# Side-chain replacements in a minibinder against ribosomal protein bL21

The target is bL21, a protein of the large ribosomal subunit, from Hyphomicrobiales bacteria. The binding site is made up of several β-strands and adjoining loops, which a 75-residue minibinder meets with its first strand and its helix.

Target sequence: MFAIIEHGGKQSRVSATDTITVEKIVAKDGDNIRFDNVLAVGKDEHLSVGTPRVEGAYVEAEVVKQLRTKKVVVFKKRRRQNYRRTHGHRQEMTVVRITSIVT

Starting binder sequence: GGHEEEKIVPLRMTVTFNFRGKPYTETLMPYEKIKYKSEEEYREKAREFREDLEIELVRRTQEKIRQLEAEAAAQ

This is the structural model for those sequences.
């Protein structure tokens, strides 16, 4: 059984025991969290799509860790006047482990 | 060797949703040609295709729902 959730404008296909990385969630490592924005639930060859959400469905997860990623934006101009480095914004993300899918 | 094999993988998917109290059901049978050099590569590619298809079907269905909502609102 799997679910398709939406978080931070991104859809994720999840099953119990999966580990996923999502947009930052303010929580401590080990905290239990819940994703209520379930777009669809599926089992075998069947996919039930919500209108717009599957009523009564949610996904439970445990926060594994918080992390930051880097986007590197390289900006170059003329060799002498602009050897400055431009780095991208850090993208804060949360790693969670899916513990259950409730429908 | 470097011999690539090719397999057609049909996937059957039944998609359901409700709109204004009416159930809708659609059965789809897309397929994908998968080229692979090992059984491990095949399994990975087949899994990725299935997972991508599932997300795409949700997007298509959500678009259809939005279209139905727009048509209803125009009445």
């Amino acid at each position: 059984m799997f679910a398709i959730i939406e978080h931070g404008g991104k859809q994720s296909r999840v099953s119990a025991t999966d580990t996923i990385t999502v947009e930052k969630i303010v929580a401590k490592d080990g905290d239990n969290i819940r994703f209520d924005n379930v777009l669809a639930v599926g089992k075998d060859e069947h996919l039930s799509v919500g209108t717009p959400r599957v009523e009564g469905a949610y996904v439970e997860a445990e926060v594994v860790k918080q992390l930051r990623t880097k986007k590197v934006v390289v900006f170059k101009k003329r060799r002498r006047q602009n050897y400055r480095r431009t780095h991208g914004h850090r993208q804060e993300m949360t790693v969670v482990r899916i513990t259950s899918i409730v429908t | 060797g470097g011999h690539e094999e090719e397999k057609i993988v049909p996937l059957r998917m039944t998609v359901t949703f409700n709109f204004r109290g009416k159930p809708y059901t659609e059965t789809l049978m897309p397929y994908e040609k998968i080229k692979y050099k090992s059984e491990e590569e095949y399994r990975e590619k087949a899994r990725e295709f299935r997972e991508d298809l599932e997300i795409e079907l949700v997007r298509r269905t959500q678009e259809k729902i939005r279209q139905l909502e727009a048509e209803a609102a125009a009445q």

All structures and outcomes reported here are computed predictions, plausible but not verified by experiment. Each design carries one replacement in the binder and is compared with the baseline, the best design up to that point.

## The helix face and the paired strand

The first design has threonine in place of Ile55, a helix residue that rests against target Ile4 and Arg13. Its predicted affinity is lower than that of the baseline, here the starting binder. Thr55 only grazes Arg13, and binder Arg59 loses its hydrogen bond to target Gln11. Binder Val58 also trades target Leu39 and Val49 for Ala40, which suggests that the smaller, more polar side chain seats the helix less well.

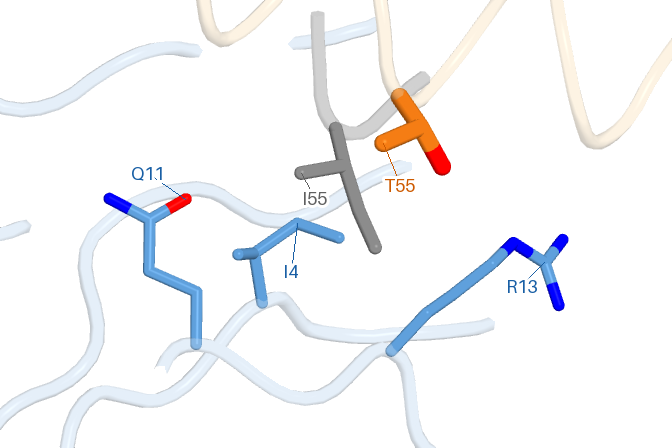
Threonine in place of Ile55 near target Ile4, Gln11 and Arg13, with the old side chain gray, the new one orange and target residues blue. Dashes in these pictures mark polar contacts in a single prediction; some don't hold up in repeat predictions, and the text doesn't count them.

Leucine is tried in place of Thr14, which touches target His46 and forms backbone hydrogen bonds with target Glu45 and Leu47. This design is expected to match the baseline as a binder. Leu14 keeps those contacts, although binder Met13 loses touch with His46 and Leu47. Strand pairing uses the backbone, which probably explains the tolerance. Thr14 stays.

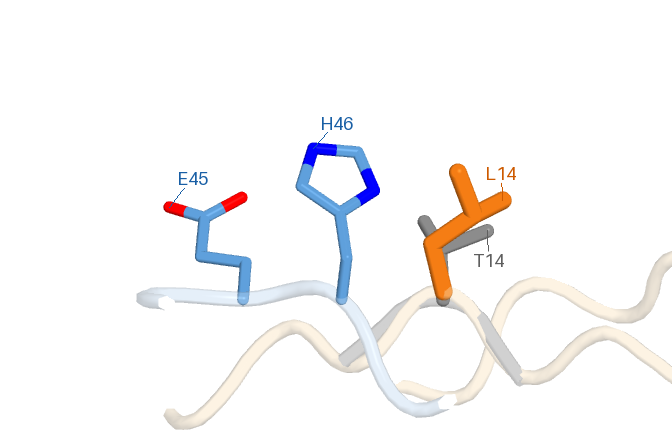
Leucine in place of Thr14, beside target Glu45 and His46.

Histidine goes in place of Gln62, a helix residue hydrogen-bonded to the backbone of target Gly50 and Pro52. The binder shows a predicted gain in affinity over the baseline. His62 preserves both bonds and also lies against target Leu39 and Pro52, while binder Thr16 gains contact with target His46. The ring seems to cover nonpolar surface while still serving as a polar partner for the loop. His62 is carried forward.

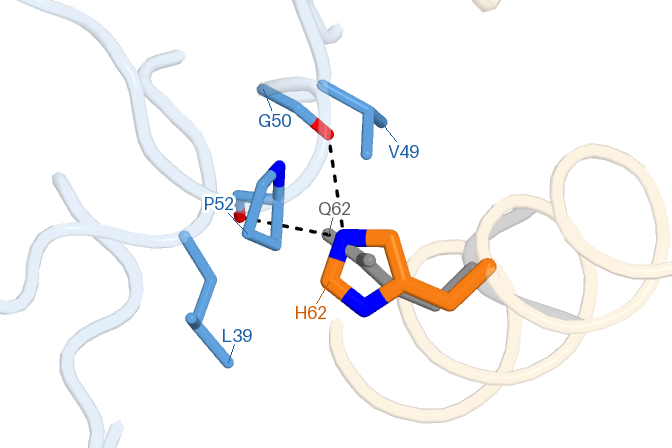
Histidine in place of Gln62, with target Leu39, Val49, Gly50 and Pro52.

## Outlying positions and the helix contacts

The next design puts arginine in place of Lys37, a loop residue with no lasting target contact. Its modelled affinity is about the same as the baseline's. Arg37 likewise makes no persistent contact and conserves the charge, so probably little changes. Lys37 is retained.

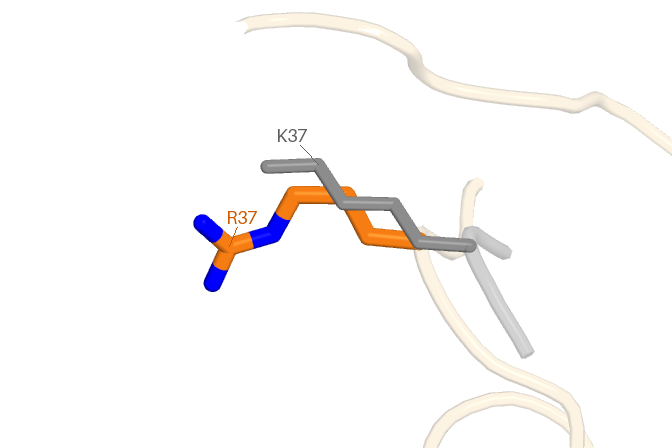
Arginine in place of Lys37, with no target residue close enough to draw.

Tyrosine is placed in the second strand in place of Leu28, which has no regular contact with the target. This design is predicted to outperform the baseline. Tyr28 does not engage the target either, so contacts do not explain the result; an effect on the binder's own fold is possible. Tyr28 joins His62 in the baseline.

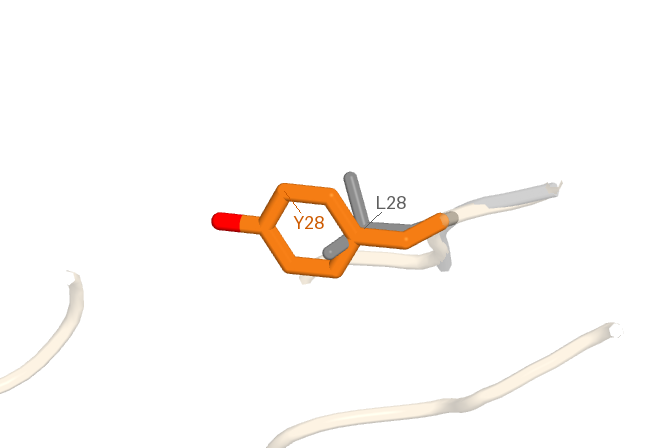
Tyrosine in place of Leu28, with no target residue in drawing range.

Glutamine in place of Glu54 alters a helix residue that touches target Phe2 and forms a salt bridge with target Arg13. The computed affinity is on a par with the baseline's. Gln54 still meets Phe2 and now hydrogen-bonds to Arg13, so a neutral polar group apparently suffices here. The baseline keeps Glu54.

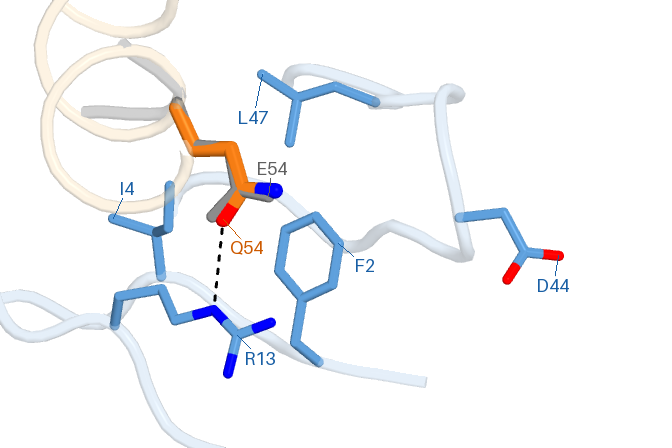
Glutamine in place of Glu54, among target Phe2, Ile4, Arg13, Asp44 and Leu47.

Arginine in place of Lys37, still outside the interface, is tried again, now alongside Tyr28. Predicted affinity is essentially that of the baseline. The arginine again finds no stable partner on the target and is not adopted.

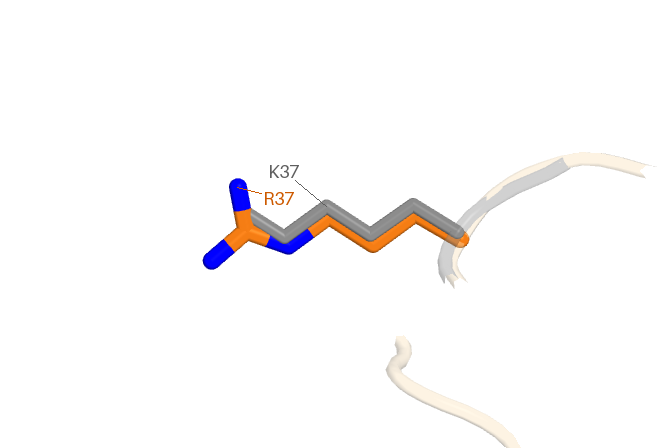
Arginine in place of Lys37, shown without target residues because none is near.

Glutamine goes in place of Ile65, which leans on target Thr51 from the helix. The design is expected to bind about as well as the baseline. Gln65 keeps that contact and adds a hydrogen bond to the backbone of target Gly50. The bond may only repay the cost of taking water away from the amide. Ile65 remains.

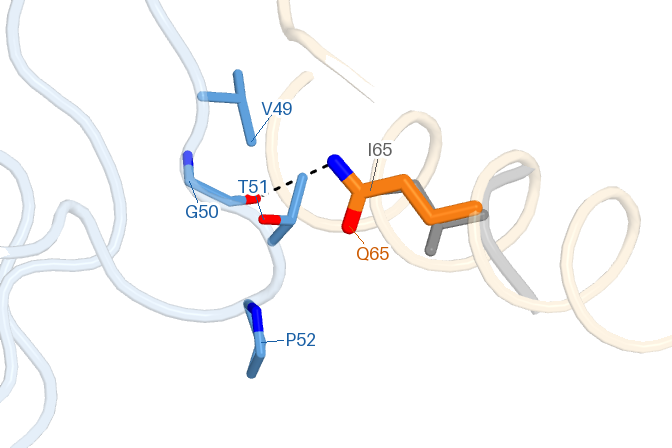
Glutamine in place of Ile65, next to target Val49, Gly50, Thr51 and Pro52.

## Along the paired strand

Isoleucine is tried in place of Thr14, the residue that adjoins target His46 and pairs with target Glu45 and Leu47. The prediction is parity in affinity with the baseline. Ile14 maintains these interactions and adds packing against Glu45, while binder Met13 loses His46. These small shifts may offset each other, and the baseline is unchanged.

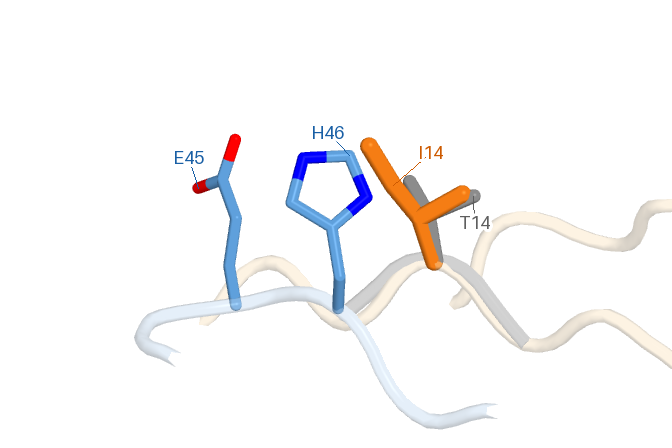
Isoleucine in place of Thr14, with target Glu45 and His46.

Another design has arginine in place of Thr14, at the same spot beside target His46. Its computed affinity is about equal to the baseline's. Arg14 reproduces the backbone bonds and the His46 contact, with no salt bridge to target Glu45. Threonine is kept, and the similar results for such different side chains suggest that this position contributes mainly its backbone.

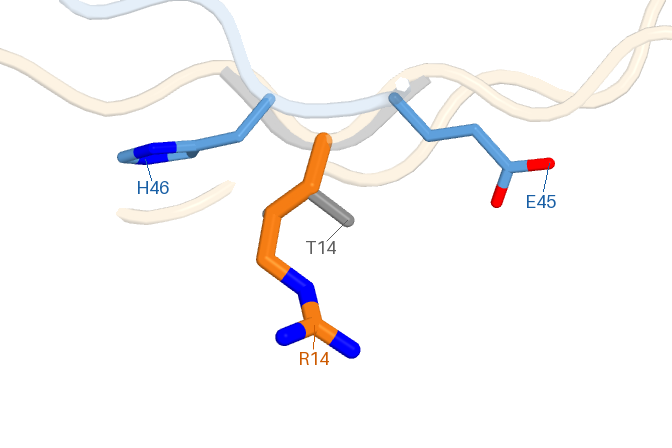
Arginine in place of Thr14, near target Glu45 and His46.

Tryptophan goes in place of Val15, which sits against target Leu47. The baseline is predicted to be by far the better binder. With Trp15 the binder cannot be placed reliably on the target, so no new contacts can be described. A likely cause is that the bulky indole does not fit the space valine occupies and disrupts strand pairing. Val15 is retained.

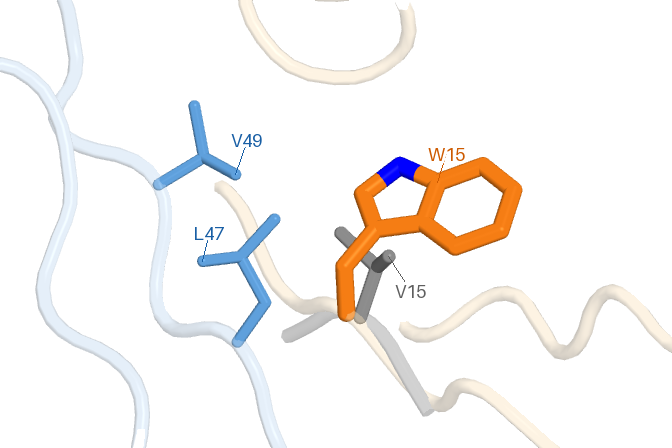
Tryptophan in place of Val15, beside target Leu47 and Val49.

Leucine in place of Arg12 changes a strand residue that, in the current baseline, forms a salt bridge with target Glu45. The binder shows roughly unchanged predicted affinity. Leu12 lies against Glu45 without pairing charges, which implies that the bridge adds little. Arg12 stays.

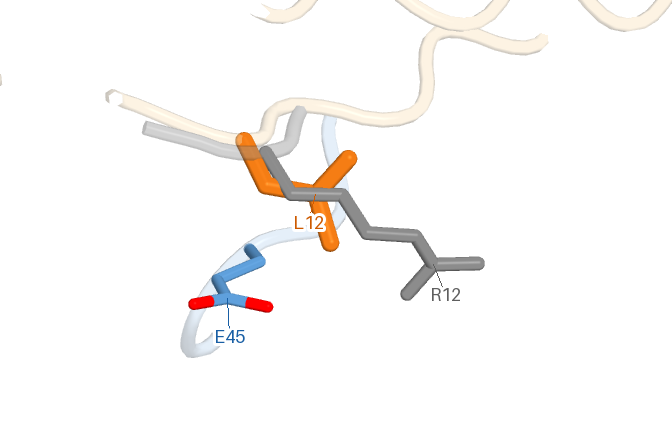
Leucine in place of Arg12, next to target Glu45.

## The binder's strands and the helix near target Arg13

Valine is tried in place of Tyr28, which has no consistent target contact. Modelled affinity is about the same as the baseline's, and Tyr28 is kept. Val28 also stays out of the interface, though binder Val15 loses its contact with target Leu47. The earlier gain therefore seems not to require an aromatic ring. Both tyrosine and valine favor β-strands more than leucine does, which is one possible explanation.

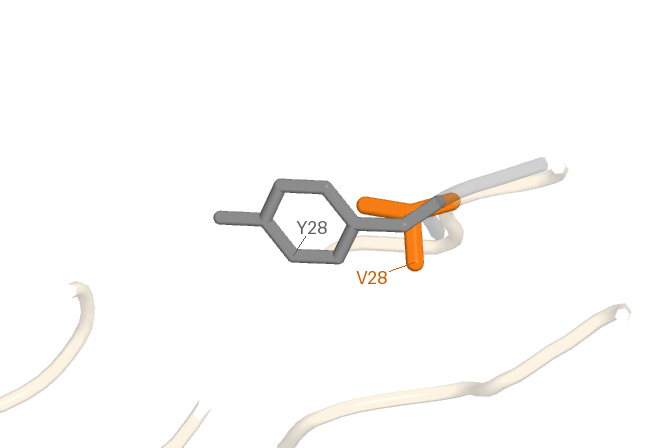
Valine in place of Tyr28, with no target residue near enough to show.

Glutamine goes in place of Glu51, a helix residue that lies along target Arg13 and forms a salt bridge with it. This design is expected to equal the baseline as a binder. Gln51 loses the bridge but remains against Arg13, so the charge itself appears dispensable. Glu51 is retained.

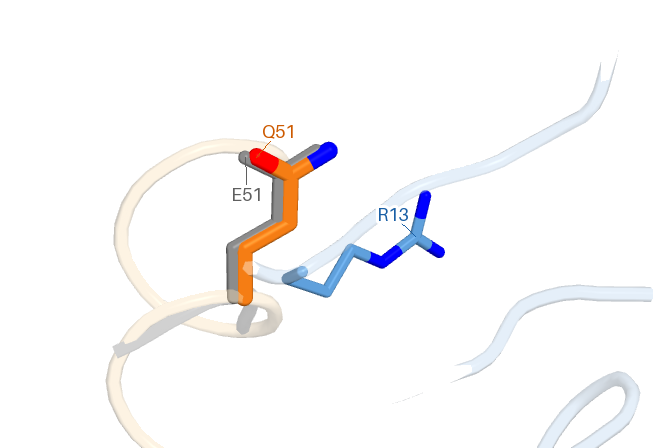
Glutamine in place of Glu51, beside target Arg13.

Arginine is introduced in place of Pro10, a first-strand residue without a persistent target contact. The binder shows a computed gain in affinity over the baseline. Arg10 has no lasting partner on the target either, so the contacts offer no explanation. Removing proline may regularize the strand, or the positive charge may suit the target's acidic Asp44 and Glu45 from a distance. Arg10 is carried forward.

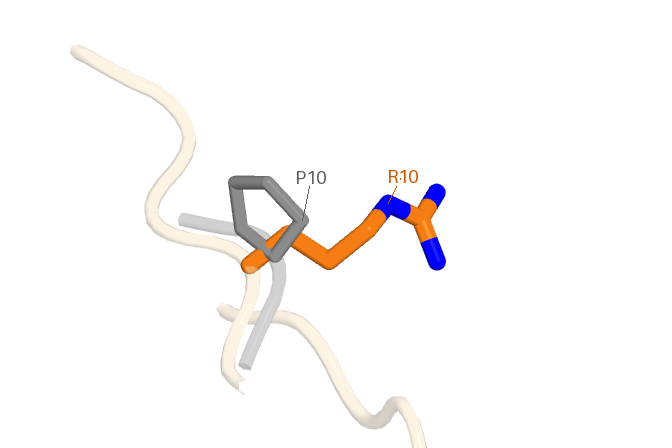
Arginine in place of Pro10, with no target residue close enough to appear.

Leucine is then tried in place of Glu51, the salt-bridge partner of target Arg13. Predicted affinity is lower than the baseline's, so Glu51 stays. Leu51 still touches Arg13 but offers it no polar group. Because glutamine is tolerated on the preceding baseline, the loss more likely reflects a nonpolar side chain beside the charged guanidinium than the missing bridge alone.

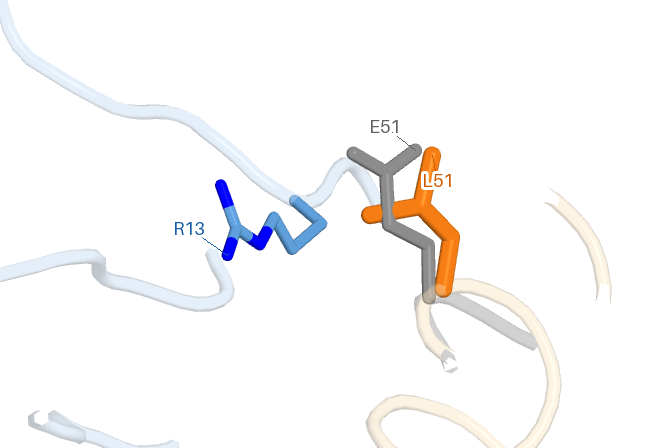
Leucine in place of Glu51, next to target Arg13.

Glutamine goes in place of Phe17, a strand residue that covers target Val49 and Thr51. The baseline is expected to remain the better binder and keeps Phe17. Gln17 only brushes Val49, and binder Thr16 loses both its contact with target His46 and its hydrogen bond to target Ser48. The phenyl ring probably buries nonpolar surface and steadies the neighboring part of the strand.

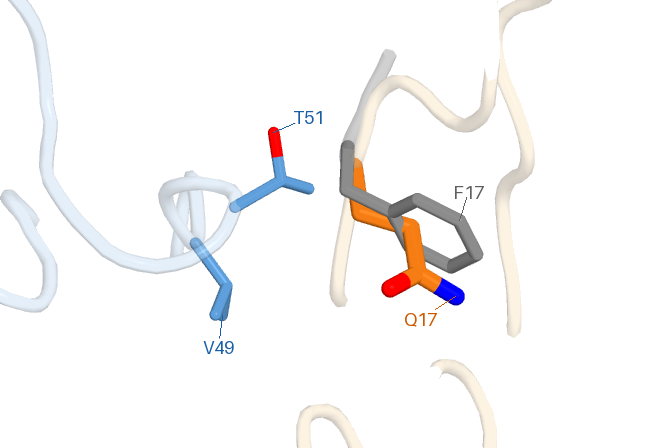
Glutamine in place of Phe17, with target Val49 and Thr51.

## The whole interface

The best design combines arginine in place of Pro10, tyrosine in place of Leu28 and histidine in place of Gln62. It is predicted to bind far better than the starting binder, and its interface is modelled with confidence.

Best binder sequence: GGHEEEKIVRLRMTVTFNFRGKPYTETYMPYEKIKYKSEEEYREKAREFREDLEIELVRRTHEKIRQLEAEAAAQ

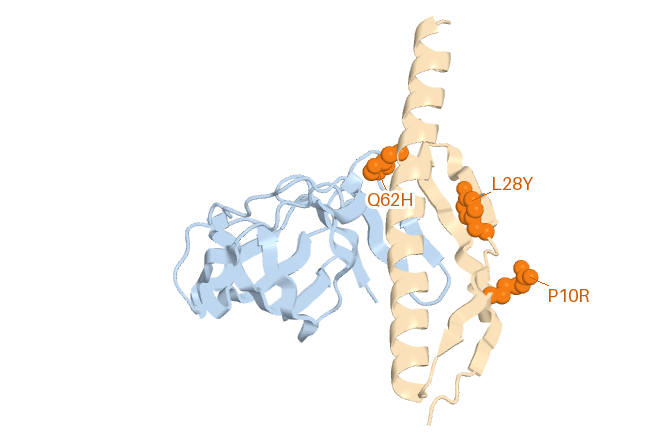
The final complex, with the target pale blue, the binder pale orange and the side chains that differ from the start as orange spheres.

The predictions favor a binder that pairs a strand with target Glu45, Leu47 and Val49 through the backbone of binder positions 14 and 16. Position 14 accepts varied side chains, and position 12 does not need its charge. Binder positions 15 and 17 appear more selective, favoring a compact valine against target Leu47 and a large nonpolar ring over target Val49 and Thr51.

On the binder's helix, the favored arrangement sets hydrophobic Ile55 against target Ile4 and Arg13, and His62 where it can both hydrogen-bond to the target loop and cover Leu39 and Pro52. Binder positions 51 and 54 suit polar side chains facing target Arg13. Either can be neutral, although the two are not tested together. Binder position 65 accepts isoleucine or glutamine, while binder Met13, Val58, Arg59 and Thr61 make contacts that no replacement probes directly.

Outside the interface, the predictions favor arginine over proline at binder position 10 and a strand-forming residue at 28. They disfavor a very bulky side chain at 15, smaller polar ones at 17 and 55, and a purely nonpolar one at 51.